Engineer: The target is an IS110 family transposase from Pseudomonadota.

Target sequence: MLLYNNFTGLDIGKFNFVVAIHGKKETKEYNNNSNGIADFIKDYKKEISSALCVLETTGGYEIELLLTLCNQGFAVHRANTRKVKNFIRSFGNAAKTDSLDAKALALYGFERSERLELFISTI

Starting minibinder: NLSEKEKEAFLKLKKLEKKFPDYIVEEVEDYIENGYIKNPEELRDLVDRILDRFEKFVRRNFGDSLSEEVLNEIIEEVREFGEELIKKYQ

A model of the two together, with the target as the first chain:
């Protein structure tokens, strides 16, 4: 039985981030700043309240979103880039792109949920 | 003396201060393991970027609740850790 109702993948770059929910085709993009993060949380609060959010290290650009989600009590896993890349390859998905996208991160959460540790649960 | 909100904010910030150095180490190790750090300058760029965003988050989320002196002290301690980490890998 899954600990979470669903999984949200967050593909975070310098200026924006992309949101994907496992099992849904649509993605949505937000500015990677305080306003964009607030807008994301407002739009997705119901979806992420009982879900695990999955993001990867992106050289510090993930920090504001990561800490904001943790501070507001949402479940977040900060994935290791190599582990996600290895997962994608082992899942039989021939890489047409080398980048990890939000859908891949959401799938990683879904397939590995029982092994994923929360980043910070006590902020 | 302090309001209940100020006490809660201080406790949250102290917990973050205690844990965040470990998070810096984890990201640096991930980047080194993946071959993204090719020289000392790239290590410094990574650590500085992480610390700048930590500071931005702290000031935005605690600046209305805690004095600038408290914020500065905590941010300086984490930045000192960052400098020690850079030195360790040089």
């Amino acid at each position: 039985m899954l600990l979470y109702n669903n999984f949200t993948g967050l593909d975070i770059g310098k200026f924006n981030f992309v949101v994907a929910i496992h099992g849904k085709k649509e993605t949505k993009e937000y500015n990677n700043n305080s306003n964009g993060i607030a807008d994301f949380i407002k739009d997705y609060k119901k979806e992420i309240s009982s879900a695990l959010c999955v993001l990867e290290t992106t050289g510090g650009y993930e920090i504001e979103l990561l800490l904001t989600l943790c501070n507001q009590g949402f479940a977040v896993h900060r994935a290791n880039t190599r582990k996600v890349k290895n997962f994608i390859r082992s899942f039989g998905n021939a890489a047409k792109t080398d980048s990890l996208d939000a859908k891949a991160l959401a799938l990683y959460g879904f397939e590995r949920s029982e092994r994923l540790e929360l980043f910070i649960s006590t902020i | 003396n302090l309001s209940e909100k100020e006490k809660e904010a201080f406790l949250k910030l102290k917990k973050l201060e205690k844990k965040f150095p470990d998070y810096i180490v984890e990201e640096v190790e991930d980047y080194i393991e993946n071959g993204y750090i090719k020289n000392p300058e790239e290590l410094r760029d990574l650590v500085d970027r992480i610390l700048d965003r930590f500071e931005k988050f702290v000031r935005r989320n605690f600046g209305d609740s805690l004095s600038e002196e408290v914020l500065n002290e905590i941010i300086e301690e984490v930045r000192e850790f960052g400098e020690e980490l850079i030195k360790k890998y040089q």

The structures, and every verdict on whether binding rises, falls or holds, are computed rather than measured.

The first mutant has methionine in place of Leu16 and tyrosine in place of Leu46. What do those binder leucines touch, and how does it fare?

Analyst: Leu16, in helix 1, grazes the target's Leu67, Ile120 and Ile123, while Leu46, in helix 2, rests on its Gly59. Computed binding drops sharply. Met16 meets the target's Asn71 and Ile123 and Tyr46 stays on Gly59, but the binder's Glu27 loses its hydrogen bonds to the backbone of Gly59 and Gly60. Neither substitution can be blamed alone.

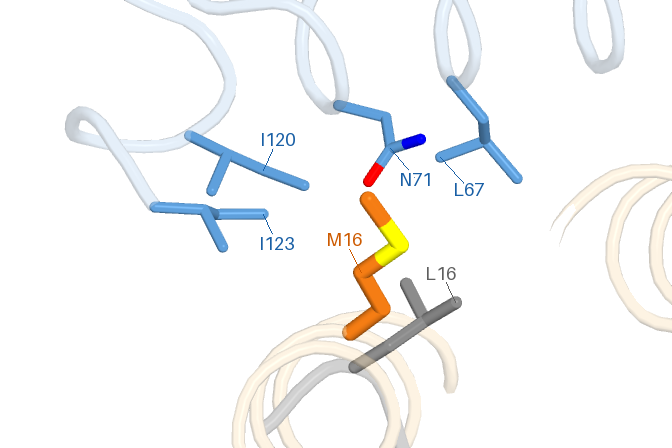
Methionine in place of Leu16 near Leu67, Asn71, Ile120 and Ile123, with the old side chain gray, the new one orange and target residues blue. Only one of the repeated predictions is pictured each time, with dashes for its possible hydrogen bonds; the description keeps to bonds found in a majority of the models.

Engineer: What about serine in place of Arg60?

Analyst: This helix 2 arginine lies against the target's Ser34 and forms a salt bridge with its Glu64. The mutant ranks higher and becomes the incumbent. Ser60 makes no lasting contact here, so the contacts don't explain the gain, though the salt bridge appears dispensable.

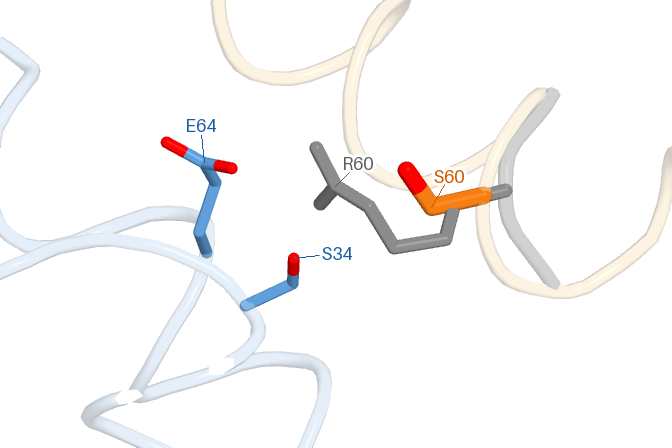
Serine in place of Arg60, with the target's Ser34 and Glu64.

Engineer: And lysine in place of Leu16, with valine in place of Leu46?

Analyst: In the incumbent, Leu16 touches the target's Leu67 and Ile123, and Leu46 its Gly59. The predicted loss is large. Lys16 reaches only Asn71, and Val46 hardly meets Gly59. A charge beside greasy residues could be costly, as could the shorter valine.

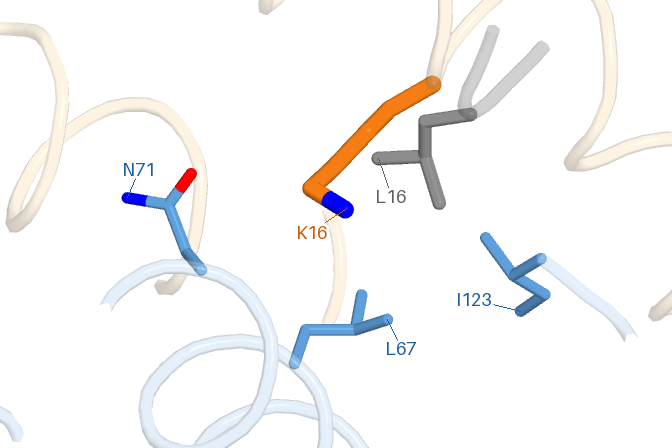
Lysine in place of Leu16, with the target's Leu67, Asn71 and Ile123.

Engineer: How does arginine do in place of Phe20?

Analyst: Phe20, in helix 1, sits against the target's Ile63 and Leu67. This mutant is expected to be a much weaker binder. No reliable bound arrangement emerges, probably because a charged group suits that hydrophobic patch poorly.

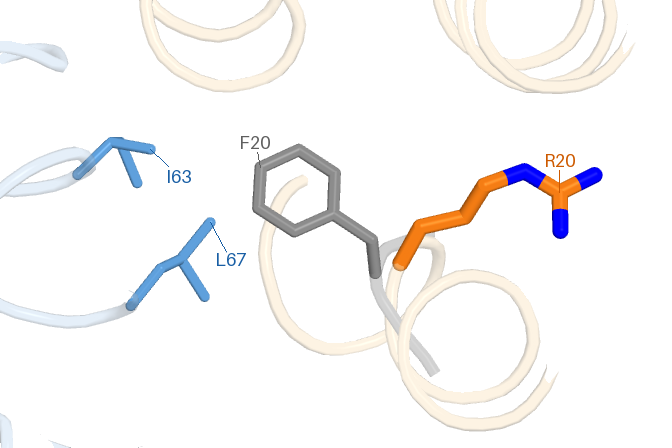
Arginine in place of Phe20, overlaid on the earlier pose, with the target's Ile63 and Leu67.

Engineer: Leucine in place of Phe57?

Analyst: That helix 2 ring covers the target's Leu67, Thr68 and Asn71. The calculation strongly disfavors the substitution and cannot place the binder with confidence. Leucine is hydrophobic too, so the ring's size and flat shape seem to matter.

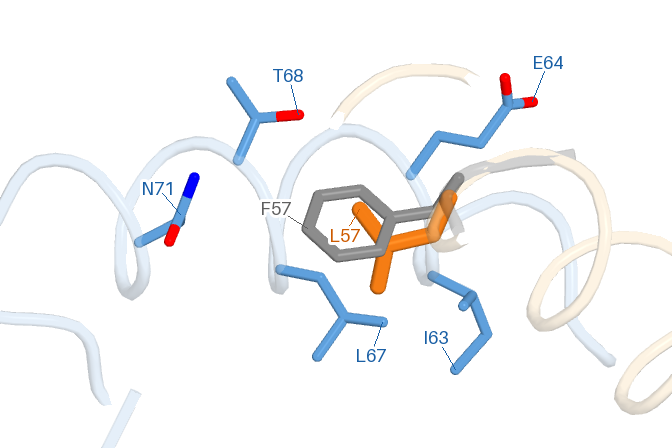
Leucine in place of Phe57, overlaid on the earlier pose, with the target's Leu67, Thr68 and Asn71.

Engineer: What happens with arginine in place of Tyr23?

Analyst: Tyr23, in helix 1, leans on the target's Arg78 and Phe119, with a backbone hydrogen bond to Arg78. The mutant ranks far lower. Its docking is uncertain, but losing a ring and putting a positive charge beside Arg78 are plausible causes.

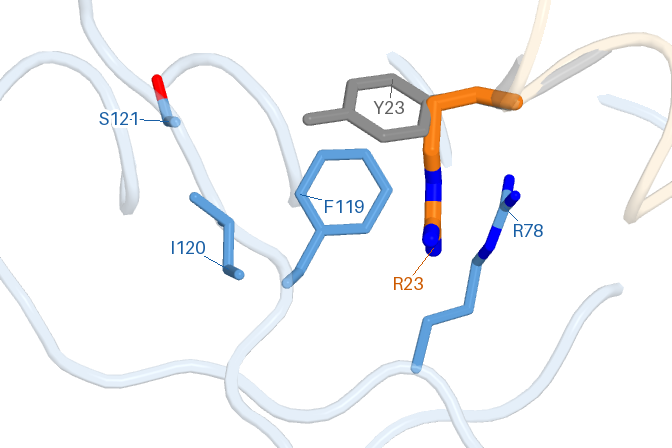
Arginine in place of Tyr23, overlaid on the earlier pose, with the target's Arg78 and Phe119.

Engineer: Take tryptophan in place of Phe20 together with glutamate in place of Arg53.

Analyst: Phe20 contacts the target's Ile63 and Leu67. Arg53, in helix 2, lies along its Tyr61, Ile63 and Glu64, pairing with the glutamate's charge. Computed binding goes down steeply. Trp20 keeps both partners, while Glu53 touches Gly60, Tyr61 and Ile63 without the salt bridge. Repulsion from Glu64 may contribute, but so may tryptophan's bulk.

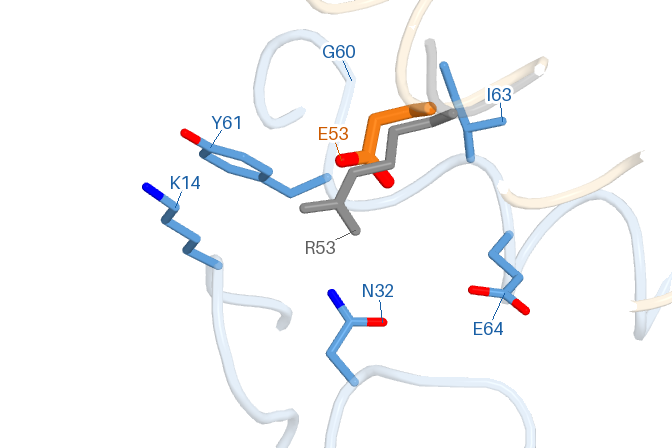
Glutamate in place of Arg53, with the target's Gly60, Tyr61, Ile63 and Glu64.

Engineer: Threonine in place of Lys15?

Analyst: Lys15, in helix 1, has no consistent partner on the target. The result is a predicted loss. Thr15 finds no partner either, so contacts offer no explanation. Threonine's weaker preference for helices might play a part.

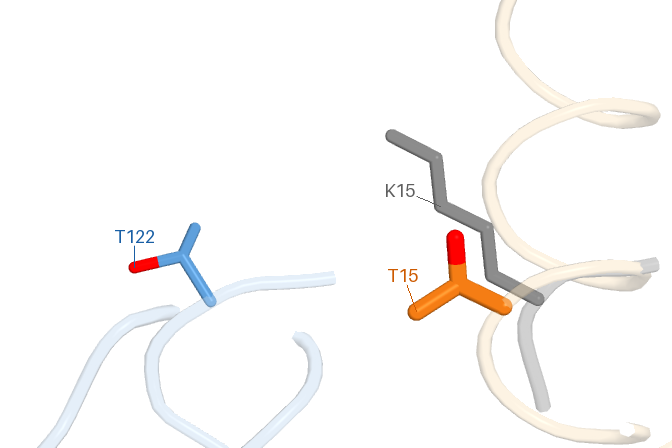
Threonine in place of Lys15, with the target's Thr122.

Engineer: How about glutamine in place of Glu33 and histidine in place of Arg53?

Analyst: Glu33, in helix 1, touches the target's Arg82 and hydrogen-bonds to it through the backbone. Arg53 still has its salt bridge to the target's Glu64. The pair is heavily disfavored by the calculation, with no dependable pose. Both substitutions remove a charge near an opposite one, and their effects can't be separated.

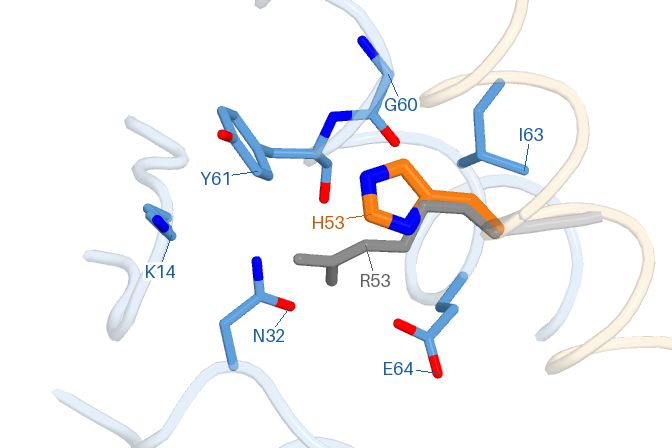
Histidine in place of Arg53, overlaid on the earlier pose, with the target's Tyr61, Ile63 and Glu64.

Engineer: And lysine in place of Arg53, on its own?

Analyst: This keeps the charge at the position facing the target's Tyr61, Ile63 and Glu64. The mutant is expected to be a weaker binder. Lys53 touches Gly60, Tyr61 and Ile63 but forms no salt bridge, and the binder's Lys12, Tyr23 and Asp30 each lose a hydrogen bond. Positive charge alone seems insufficient here.

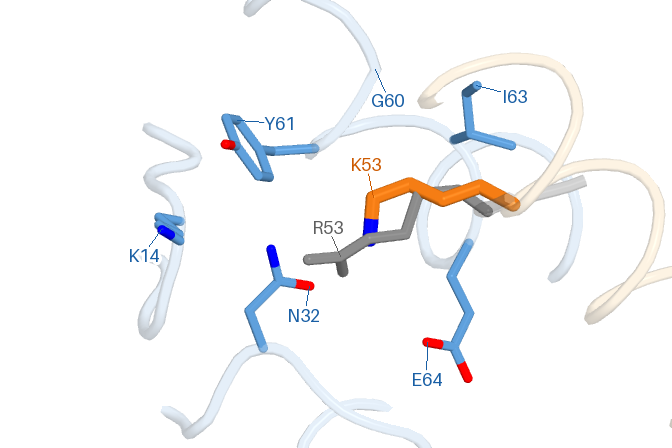
Lysine in place of Arg53, with the target's Gly60, Tyr61, Ile63 and Glu64.

Engineer: What does tryptophan do in place of Leu16?

Analyst: The leucine touches the target's Leu67 and Ile123. Computed binding goes up, and this mutant takes over as incumbent, retaining Ser60. Trp16 spreads across the target's Leu67, Cys70, Asn71 and Phe119 and hydrogen-bonds to Asn71. Its broad ring probably fills space that leucine leaves open while also offering a polar NH. Elsewhere, the binder's Phe54 gains contact with Leu67, and Arg53 gives up its salt bridge.

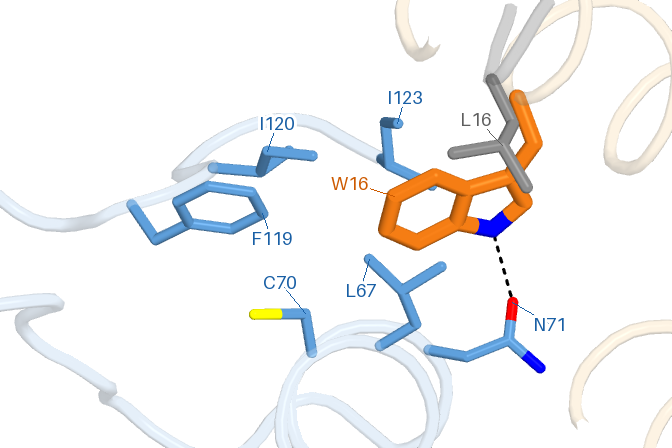
Tryptophan in place of Leu16, with the target's Leu67, Cys70, Asn71 and Phe119.

Engineer: Then histidine in place of Trp16?

Analyst: That exchanges the ring spanning the target's Leu67, Cys70, Asn71 and Phe119 for a smaller one. It ranks lower. His16 keeps the hydrogen bond to Asn71 but loses the other partners, suggesting that tryptophan's advantage lies in its nonpolar coverage.

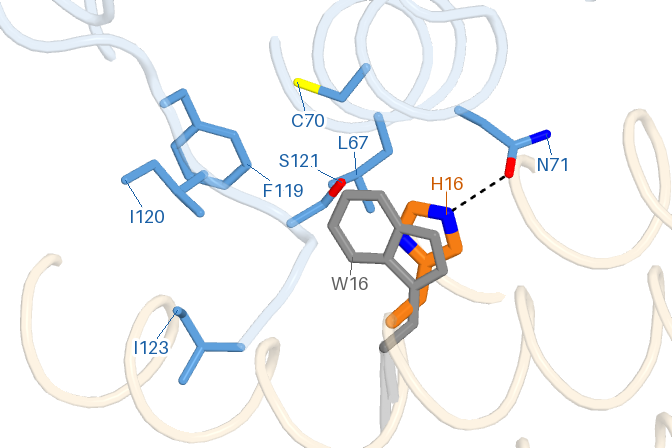
Histidine in place of Trp16, with the target's Leu67, Cys70, Asn71 and Phe119.

Engineer: Consider phenylalanine in place of Lys15, with asparagine in place of Arg53.

Analyst: Lys15 remains unengaged. Arg53 now touches the target's Tyr61 and Ile63 and hydrogen-bonds to the backbone of its Lys14 and Asn32. There is a predicted gain, and both substitutions join the incumbent. Phe15 settles on the target's Ile120 and Ile123, while Asn53 fits against Gly60 and Ile63, hydrogen-bonding to the Gly60 backbone. Either the hydrophobic contact or the compact polar fit could be responsible, or both.

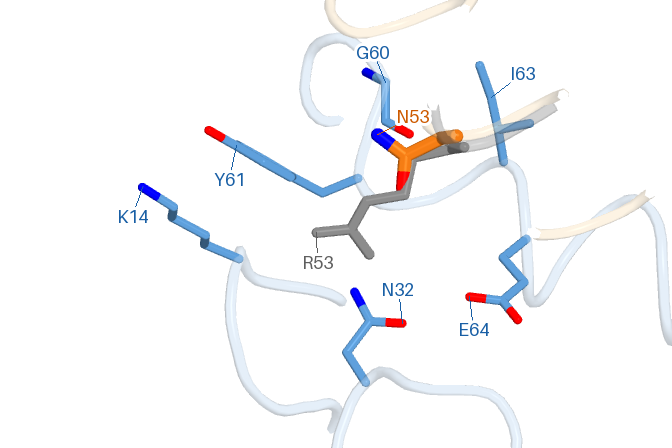
Asparagine in place of Arg53, with the target's Lys14, Asn32, Gly60, Tyr61 and Ile63.

Engineer: Phenylalanine in place of Leu46?

Analyst: Leu46 still rests on the target's Gly59. Computed binding is essentially unchanged, so the incumbent stays. Phe46 meets the same glycine, which apparently gives a larger side chain little more to grip.

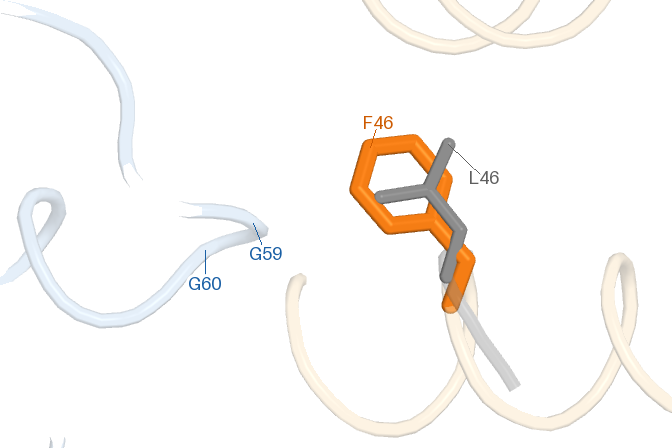
Phenylalanine in place of Leu46, with the target's Gly59 and Gly60.

Engineer: And leucine in place of Phe54?

Analyst: Phe54, in helix 2, contacts the target's Leu67. The mutant ranks about level and is not kept. Leu54 touches Ile63 instead, and the binder's Phe20 loses contact with both residues while its Glu27 regains Gly59. These shifts may offset one another.

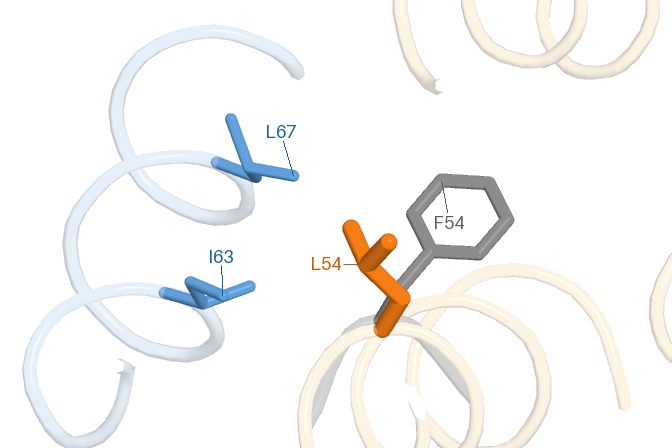
Leucine in place of Phe54, with the target's Ile63 and Leu67.

Engineer: What about leucine in place of Asn53?

Analyst: Asn53 nestles against the target's Gly60 and Ile63, hydrogen-bonded to the glycine's backbone. The substitution brings a large predicted loss. The binder adopts a different pose, with Leu53 on Ile63 and Glu64. Leucine is similar in size but its side chain cannot hydrogen-bond, so that polar link may help position the binder.

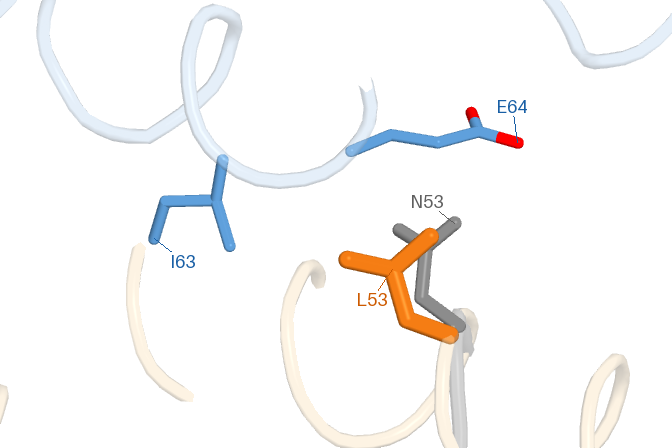
Leucine in place of Asn53, with the old binder overlaid on the new pose and the target's Ile63 and Glu64.

Engineer: Which design comes out best?

Analyst: The one carrying Phe15, Trp16, Asn53 and Ser60. It ranks far above the start, and its interface is predicted with confidence.

Final sequence: NLSEKEKEAFLKLKFWEKKFPDYIVEEVEDYIENGYIKNPEELRDLVDRILDNFEKFVRSNFGDSLSEEVLNEIIEEVREFGEELIKKYQ

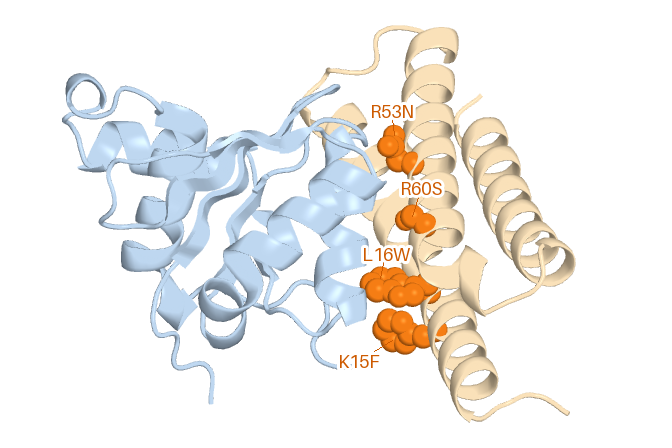
The final complex, with the target pale blue, the binder pale orange and side chains that differ from the start as orange spheres.

Engineer: So what does this target want from a binder?

Analyst: The predictions favor aromatic side chains over the target's helix from Ile63 to Asn71 and its neighboring Phe119, Ile120 and Ile123. On the binder, that means tryptophan at 16, phenylalanine at 20 and 57, and tyrosine at 23. Phenylalanine at 15 extends the coverage, though its gain comes only in company with Asn53.

Beside the target's Gly60, they favor asparagine at binder position 53, able to bond to the backbone. Serine is preferred to arginine at 60 and, in the final model, hydrogen-bonds to the target's Glu64. Positions 46 and 54 accept either leucine or phenylalanine.

The substitutions to avoid, by these predictions, are arginine at 20 or 23, leucine at 53 or 57, histidine at 16, lysine at 53 and threonine at 15.